# Substitutions in an antibody Fv modelled against MqsR

The starting design is an antibody Fv that sits against loops and nearby helices of the bacterial mRNA interferase MqsR. Every structure and binding effect here is calculated, and none is measured.

Target: MEKRTPHCKLTMVKTLVEAGKVRTTHAARGGANELGFAFSDMLDVVMALTSADFYKSMTTHADHTVWQDVYRPSTQAGDVYLKLTVIDDVLIVSFKEL

Starting design: VH: QVQLVQSGAEVKKPGASVKVSCKASGYTSTAYIMHWVRQAPGQGLEWMGRIKFHKGKTKYAPRLQDRVTMTRDTSTSTVYMELSSLRSEDTAVYYCARNVNSRGLLMSVWGQGTTVTVSS VL: DVVMTQSPLSLPVTLGQPASISCKSSQSLLHDGYHNKLNWFQQRPGQSPRRLIYKASILASGVPDRFSGSGSGTDFTLKISRVEAEDVGVYYCMQDLQFPYTFGQGTRLEIK

H: and L: mark heavy- and light-chain residues, numbered sequentially along each chain; unprefixed residues belong to MqsR. The heavy chain covers Asn33 to Phe37 and the loop around Gln76, with lysines pairing with Glu34 and Glu97. The light chain meets Ala52, Tyr55, Arg72 and Asp79. This design is the first baseline.

## CDR-H2 and the light-chain loops

The first variant combines H:Lys55 to His, H:Arg103 to Thr and L:Lys55 to Leu. H:Lys55 forms a salt bridge with Glu34, while the other two only graze the target. The predicted effect is strongly negative. No reliable pose emerges; losing the bridge may matter, but the substitutions cannot be separated.

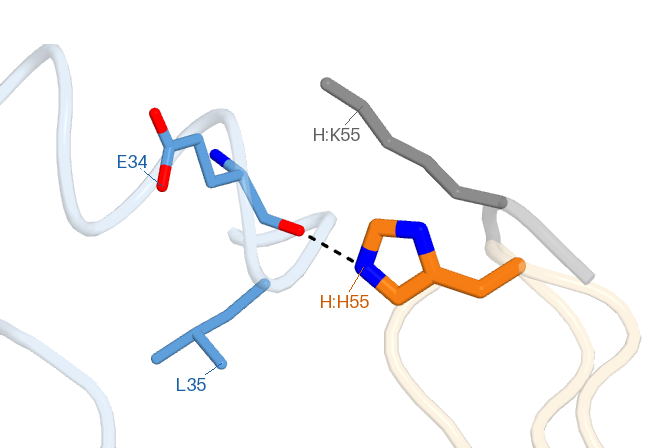
H:Lys55 to His beside Glu34 and Leu35, with the old side chain gray, the new one orange and target residues blue. Only one of the repeated predictions is pictured each time, with dashes for its possible hydrogen bonds; the text counts only contacts that most of the models share.

H:His54 to Asn replaces a ring that rests on Leu35 and Gly36 and hydrogen-bonds to the Asn33 backbone. This variant is expected to be a much weaker binder. Its placement is uncertain, and Asn may be a poor geometric match for this stretch of backbone.

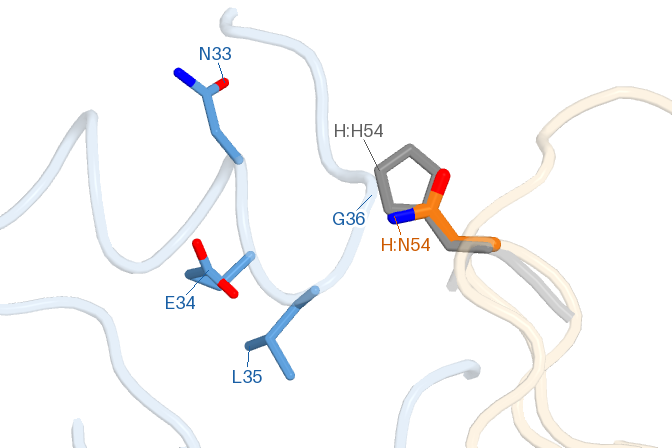
H:His54 to Asn, with Asn33 through Gly36.

L:Tyr34 to Phe removes the hydroxyl from a residue that hydrogen-bonds to Arg4 and lies against Tyr55. The predicted effect is positive, and the variant becomes the baseline. Phe contacts Asp53, Phe54, Tyr55 and Arg72, suggesting that the ring settles more fully into this patch without a polar tip to satisfy.

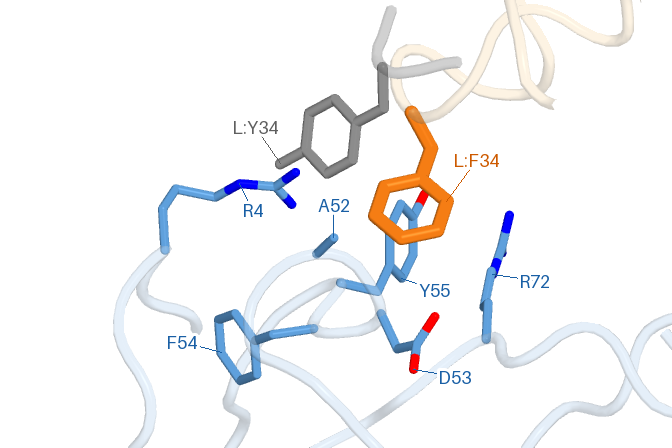
L:Tyr34 to Phe, with Arg4, Asp53, Phe54, Tyr55 and Arg72.

## Around Gln76, Glu97 and Arg72

Next come H:Ile33 to His, H:Asn101 to Tyr and H:Leu105 to Trp. The first two original residues hydrogen-bond with Gln76, H:Ile33 through its backbone, while H:Leu105 has no lasting contact. The predicted effect is about neutral, so the baseline stays. His bonds to the Ala77 backbone, Tyr lies against Ala48 and Ser74 to Gln76, and Trp finds no steady partner. The new contacts may simply offset the lost bonds.

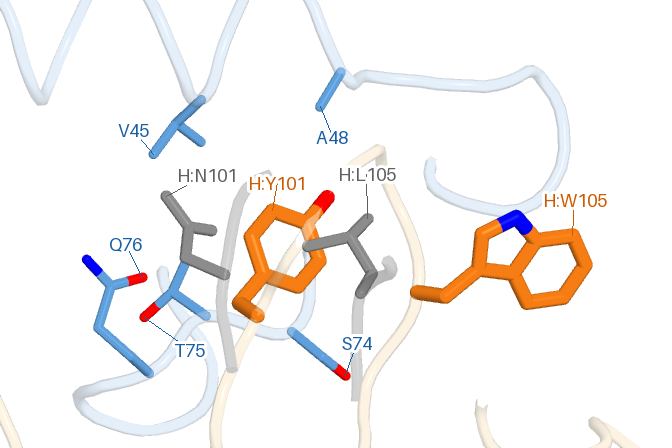
H:Asn101 to Tyr and H:Leu105 to Trp, with Ala48 and Ser74 through Gln76.

H:Lys52 to Tyr, H:Asn101 to Ile and L:Asp32 to Leu replace, respectively, a salt bridge to Glu97, a hydrogen bond to Gln76 and a salt bridge to Arg72. A much weaker binder is expected. The complex cannot be modelled with confidence, plausibly because two charge pairs disappear together.

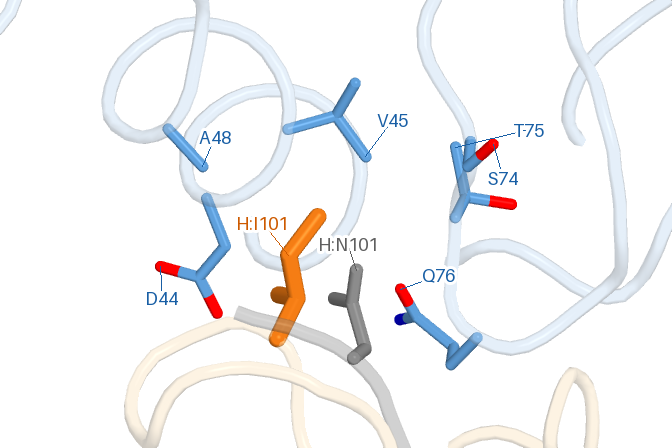
H:Asn101 to Ile, with Val45, Ala48 and Gln76.

Another variant joins H:Ala31 to Leu, H:Ile33 to Met and H:Lys52 to His. Ala touches Gly36 and Phe37, Ile meets Gln76 and Ala77, and Lys pairs with Glu97. The predicted effect is large and negative. With no dependable pose, both the lost charge and crowding in CDR-H1 remain possible causes.

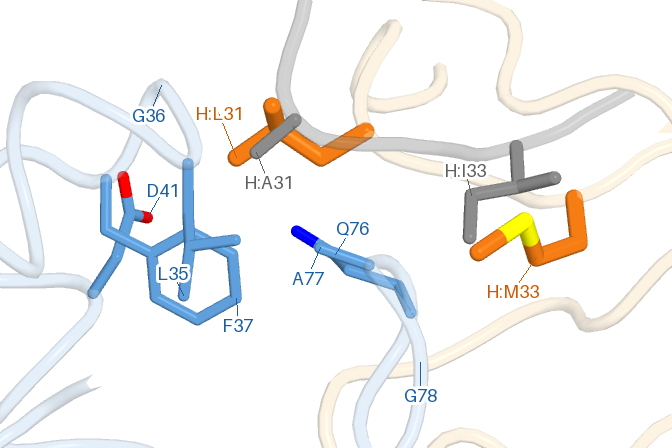
H:Ala31 to Leu and H:Ile33 to Met, with Gly36, Phe37, Gln76 and Ala77.

L:Asp32 to Arg changes a residue that pairs with Arg72 and bonds to Tyr55 through its own backbone. The result is expected to be a far weaker binder. Two positive side chains now sit close together, and L:Phe34 loses contact with Phe54. Repulsion from Arg72 probably unsettles the loop.

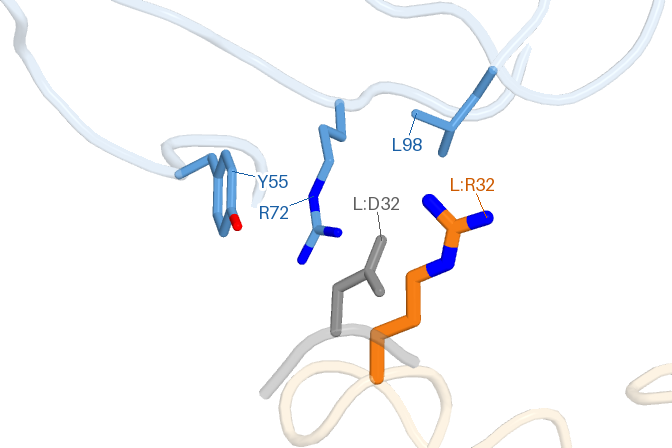
L:Asp32 to Arg, with Tyr55, Arg72 and Leu98.

## CDR-H1 and its neighbours

H:Ala31 to Ile enlarges the side chain lying on Gly36 and Phe37. Here the predicted effect is negative. Ile also reaches Gln76 and Ala77, and H:Asn99 and L:His31 gain hydrogen bonds, but H:Tyr27 and H:Ile33 lose theirs to Gln76, as does H:His54 to Asn33. The added bulk seems to shift the surrounding loops.

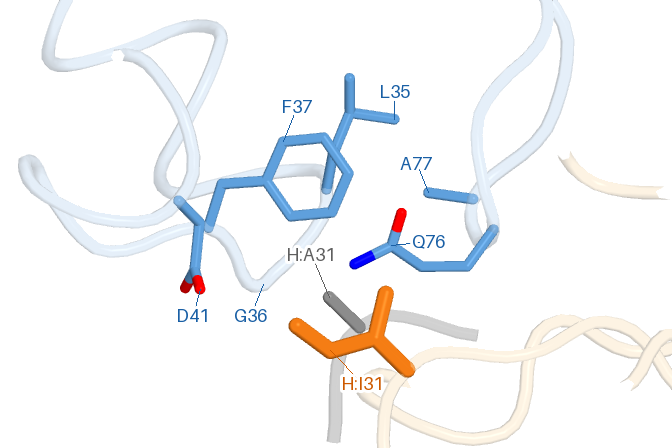
H:Ala31 to Ile, with Gly36, Phe37, Gln76 and Ala77.

H:Tyr32 to Lys exchanges a ring resting on Gln76 for a flexible, charged chain. The predicted effect is strongly negative. Lys only brushes Gln76 and Ala77, and it may fail to support the loop as a ring does.

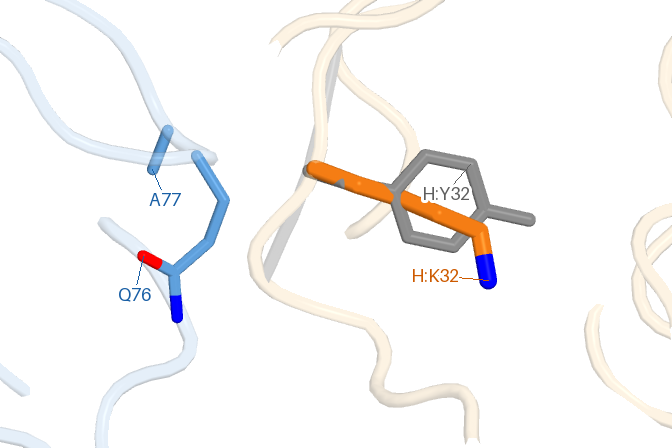
H:Tyr32 to Lys, with Gln76 and Ala77.

H:Lys52 to Ala shortens the partner of Glu97, with no other substitution. This is expected to be a much weaker binder. No trustworthy pose results, which is consistent with the salt bridge anchoring CDR-H2.

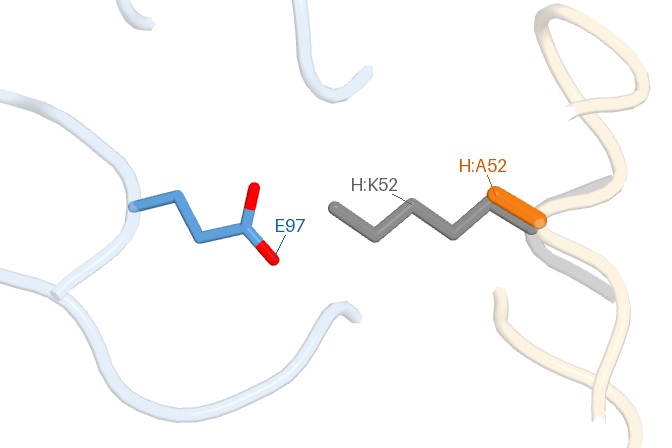
H:Lys52 to Ala near Glu97, laid onto the baseline pose.

H:Tyr32 to Phe takes the hydroxyl off the ring that rests on Gln76. The predicted effect is strongly positive, and this becomes the baseline. Phe only skims Gln76 and Ala77; H:Leu106 gains contact with Thr75, while H:Ile33 loses its backbone bond to Gln76. These contacts do not explain so large a gain. Since Lys touches just as little, the ring may act by shaping the loop.

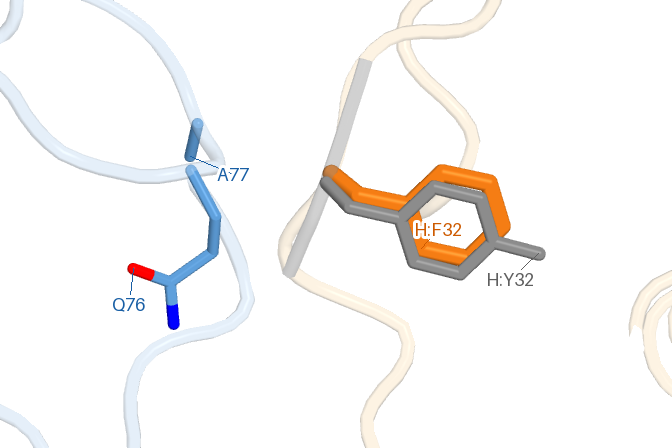
H:Tyr32 to Phe, with Gln76 and Ala77.

## Across the light- and heavy-chain patches

H:Ala31 to Tyr, L:Phe34 to Arg and L:Lys55 to Tyr come together. Ala sits on Gly36 and Phe37, Phe occupies the patch around Tyr55, and Lys now hydrogen-bonds to Ser74 and the Arg72 backbone. A far weaker binder is expected. The pose is unresolved; crowding at Gly36 and a positive charge near Arg72 could both contribute.

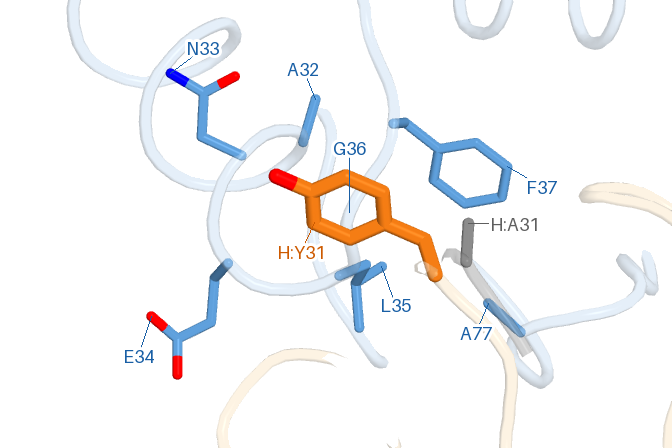
H:Ala31 to Tyr near Gly36 and Phe37, laid onto the baseline pose.

L:Phe34 to Tyr returns the hydroxyl to the ring touching Asp53, Phe54, Tyr55 and Arg72. The predicted effect is large and negative. Tyr keeps only Tyr55, and new contacts elsewhere, including a salt bridge from L:Lys55 to Asp53, apparently cannot make up for the lost packing.

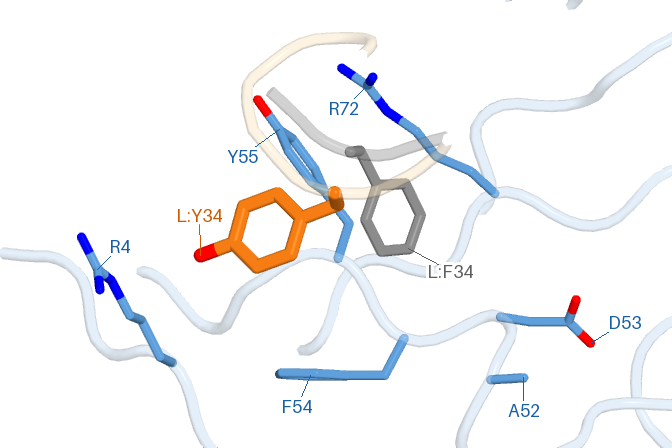
L:Phe34 to Tyr, with Asp53, Phe54, Tyr55 and Arg72.

H:Lys52 to Arg, H:His54 to Ser and L:His35 to Gln alter the partners of Glu97, the Asn33 backbone and the Ala52 backbone, respectively. The variant is expected to be a stronger binder and becomes the baseline. Arg keeps the Glu97 bridge, touches Leu35 and bonds to the Ala77 backbone. Ser bonds to the Glu34 backbone, and Gln retains the Ala52 bond. H:Arg50 also pairs with Glu97, while H:Tyr27 loses its bond to Gln76. Arginine's broader reach may help, but no substitution can be credited alone.

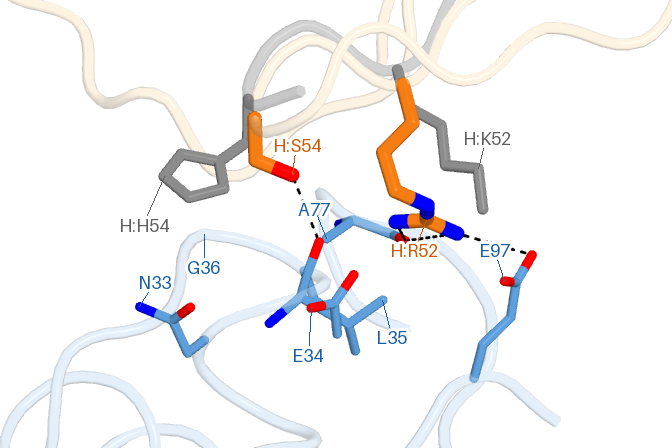
H:His54 to Ser and H:Lys52 to Arg, with Glu34, Leu35, Ala77 and Glu97.

L:Lys55 to Tyr, now alone, replaces the hydrogen-bond partner of Ser74 and the Arg72 backbone. Its predicted effect is negative. Tyr lies against Ser74 and bonds to Asp79, while L:Gln35 switches from the backbone of Ala52 to that of Arg72. The flexible amine probably suits this polar site better than a rigid ring.

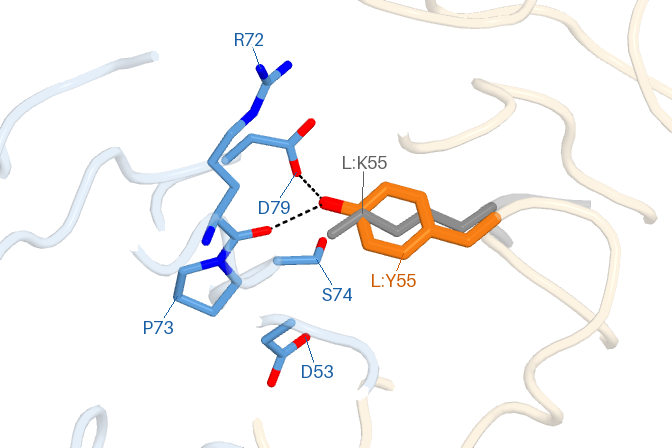
L:Lys55 to Tyr, with Arg72, Ser74 and Asp79.

## The whole interface

The best design carries H:Tyr32 to Phe, H:Lys52 to Arg, H:His54 to Ser, L:Tyr34 to Phe and L:His35 to Gln. Its interface is modelled confidently, and it is expected to be a much stronger binder than the start.

Best design: VH: QVQLVQSGAEVKKPGASVKVSCKASGYTSTAFIMHWVRQAPGQGLEWMGRIRFSKGKTKYAPRLQDRVTMTRDTSTSTVYMELSSLRSEDTAVYYCARNVNSRGLLMSVWGQGTTVTVSS VL: DVVMTQSPLSLPVTLGQPASISCKSSQSLLHDGFQNKLNWFQQRPGQSPRRLIYKASILASGVPDRFSGSGSGTDFTLKISRVEAEDVGVYYCMQDLQFPYTFGQGTRLEIK

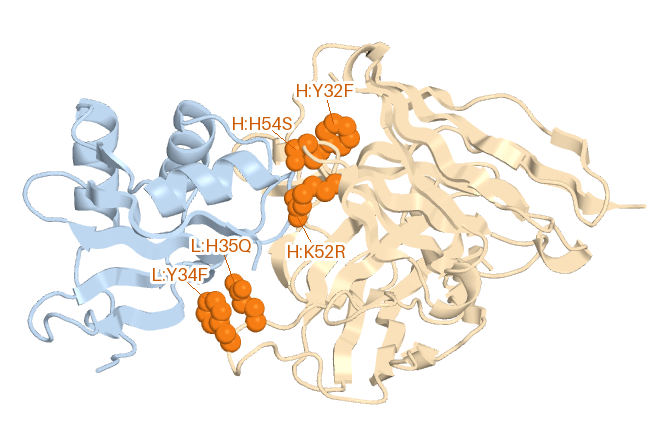
The whole complex, with MqsR pale blue, the Fv pale orange and the substituted side chains as orange spheres.

The predictions favor complementary charges: a long, positive side chain at H:52 for Glu97 and an acid at L:32 for Arg72. Lysines at H:55 and H:57 pair with Glu34, and one at L:37 with Asp79, though none is tested alone. Phe is preferred over Tyr at both L:34, where it packs broadly, and H:32, where its role seems indirect. Small Ala suits H:31, and hydrogen-bonding Lys suits L:55. At H:54, His or Ser can bond to the target backbone, although Ser appears only in combination.

The changes to avoid are removing the charge at H:52, reversing it at L:32, adding bulk at H:31, and placing Lys at H:32 or Asn at H:54. On this surface, extra contacts need not improve predicted binding when they displace existing hydrogen bonds.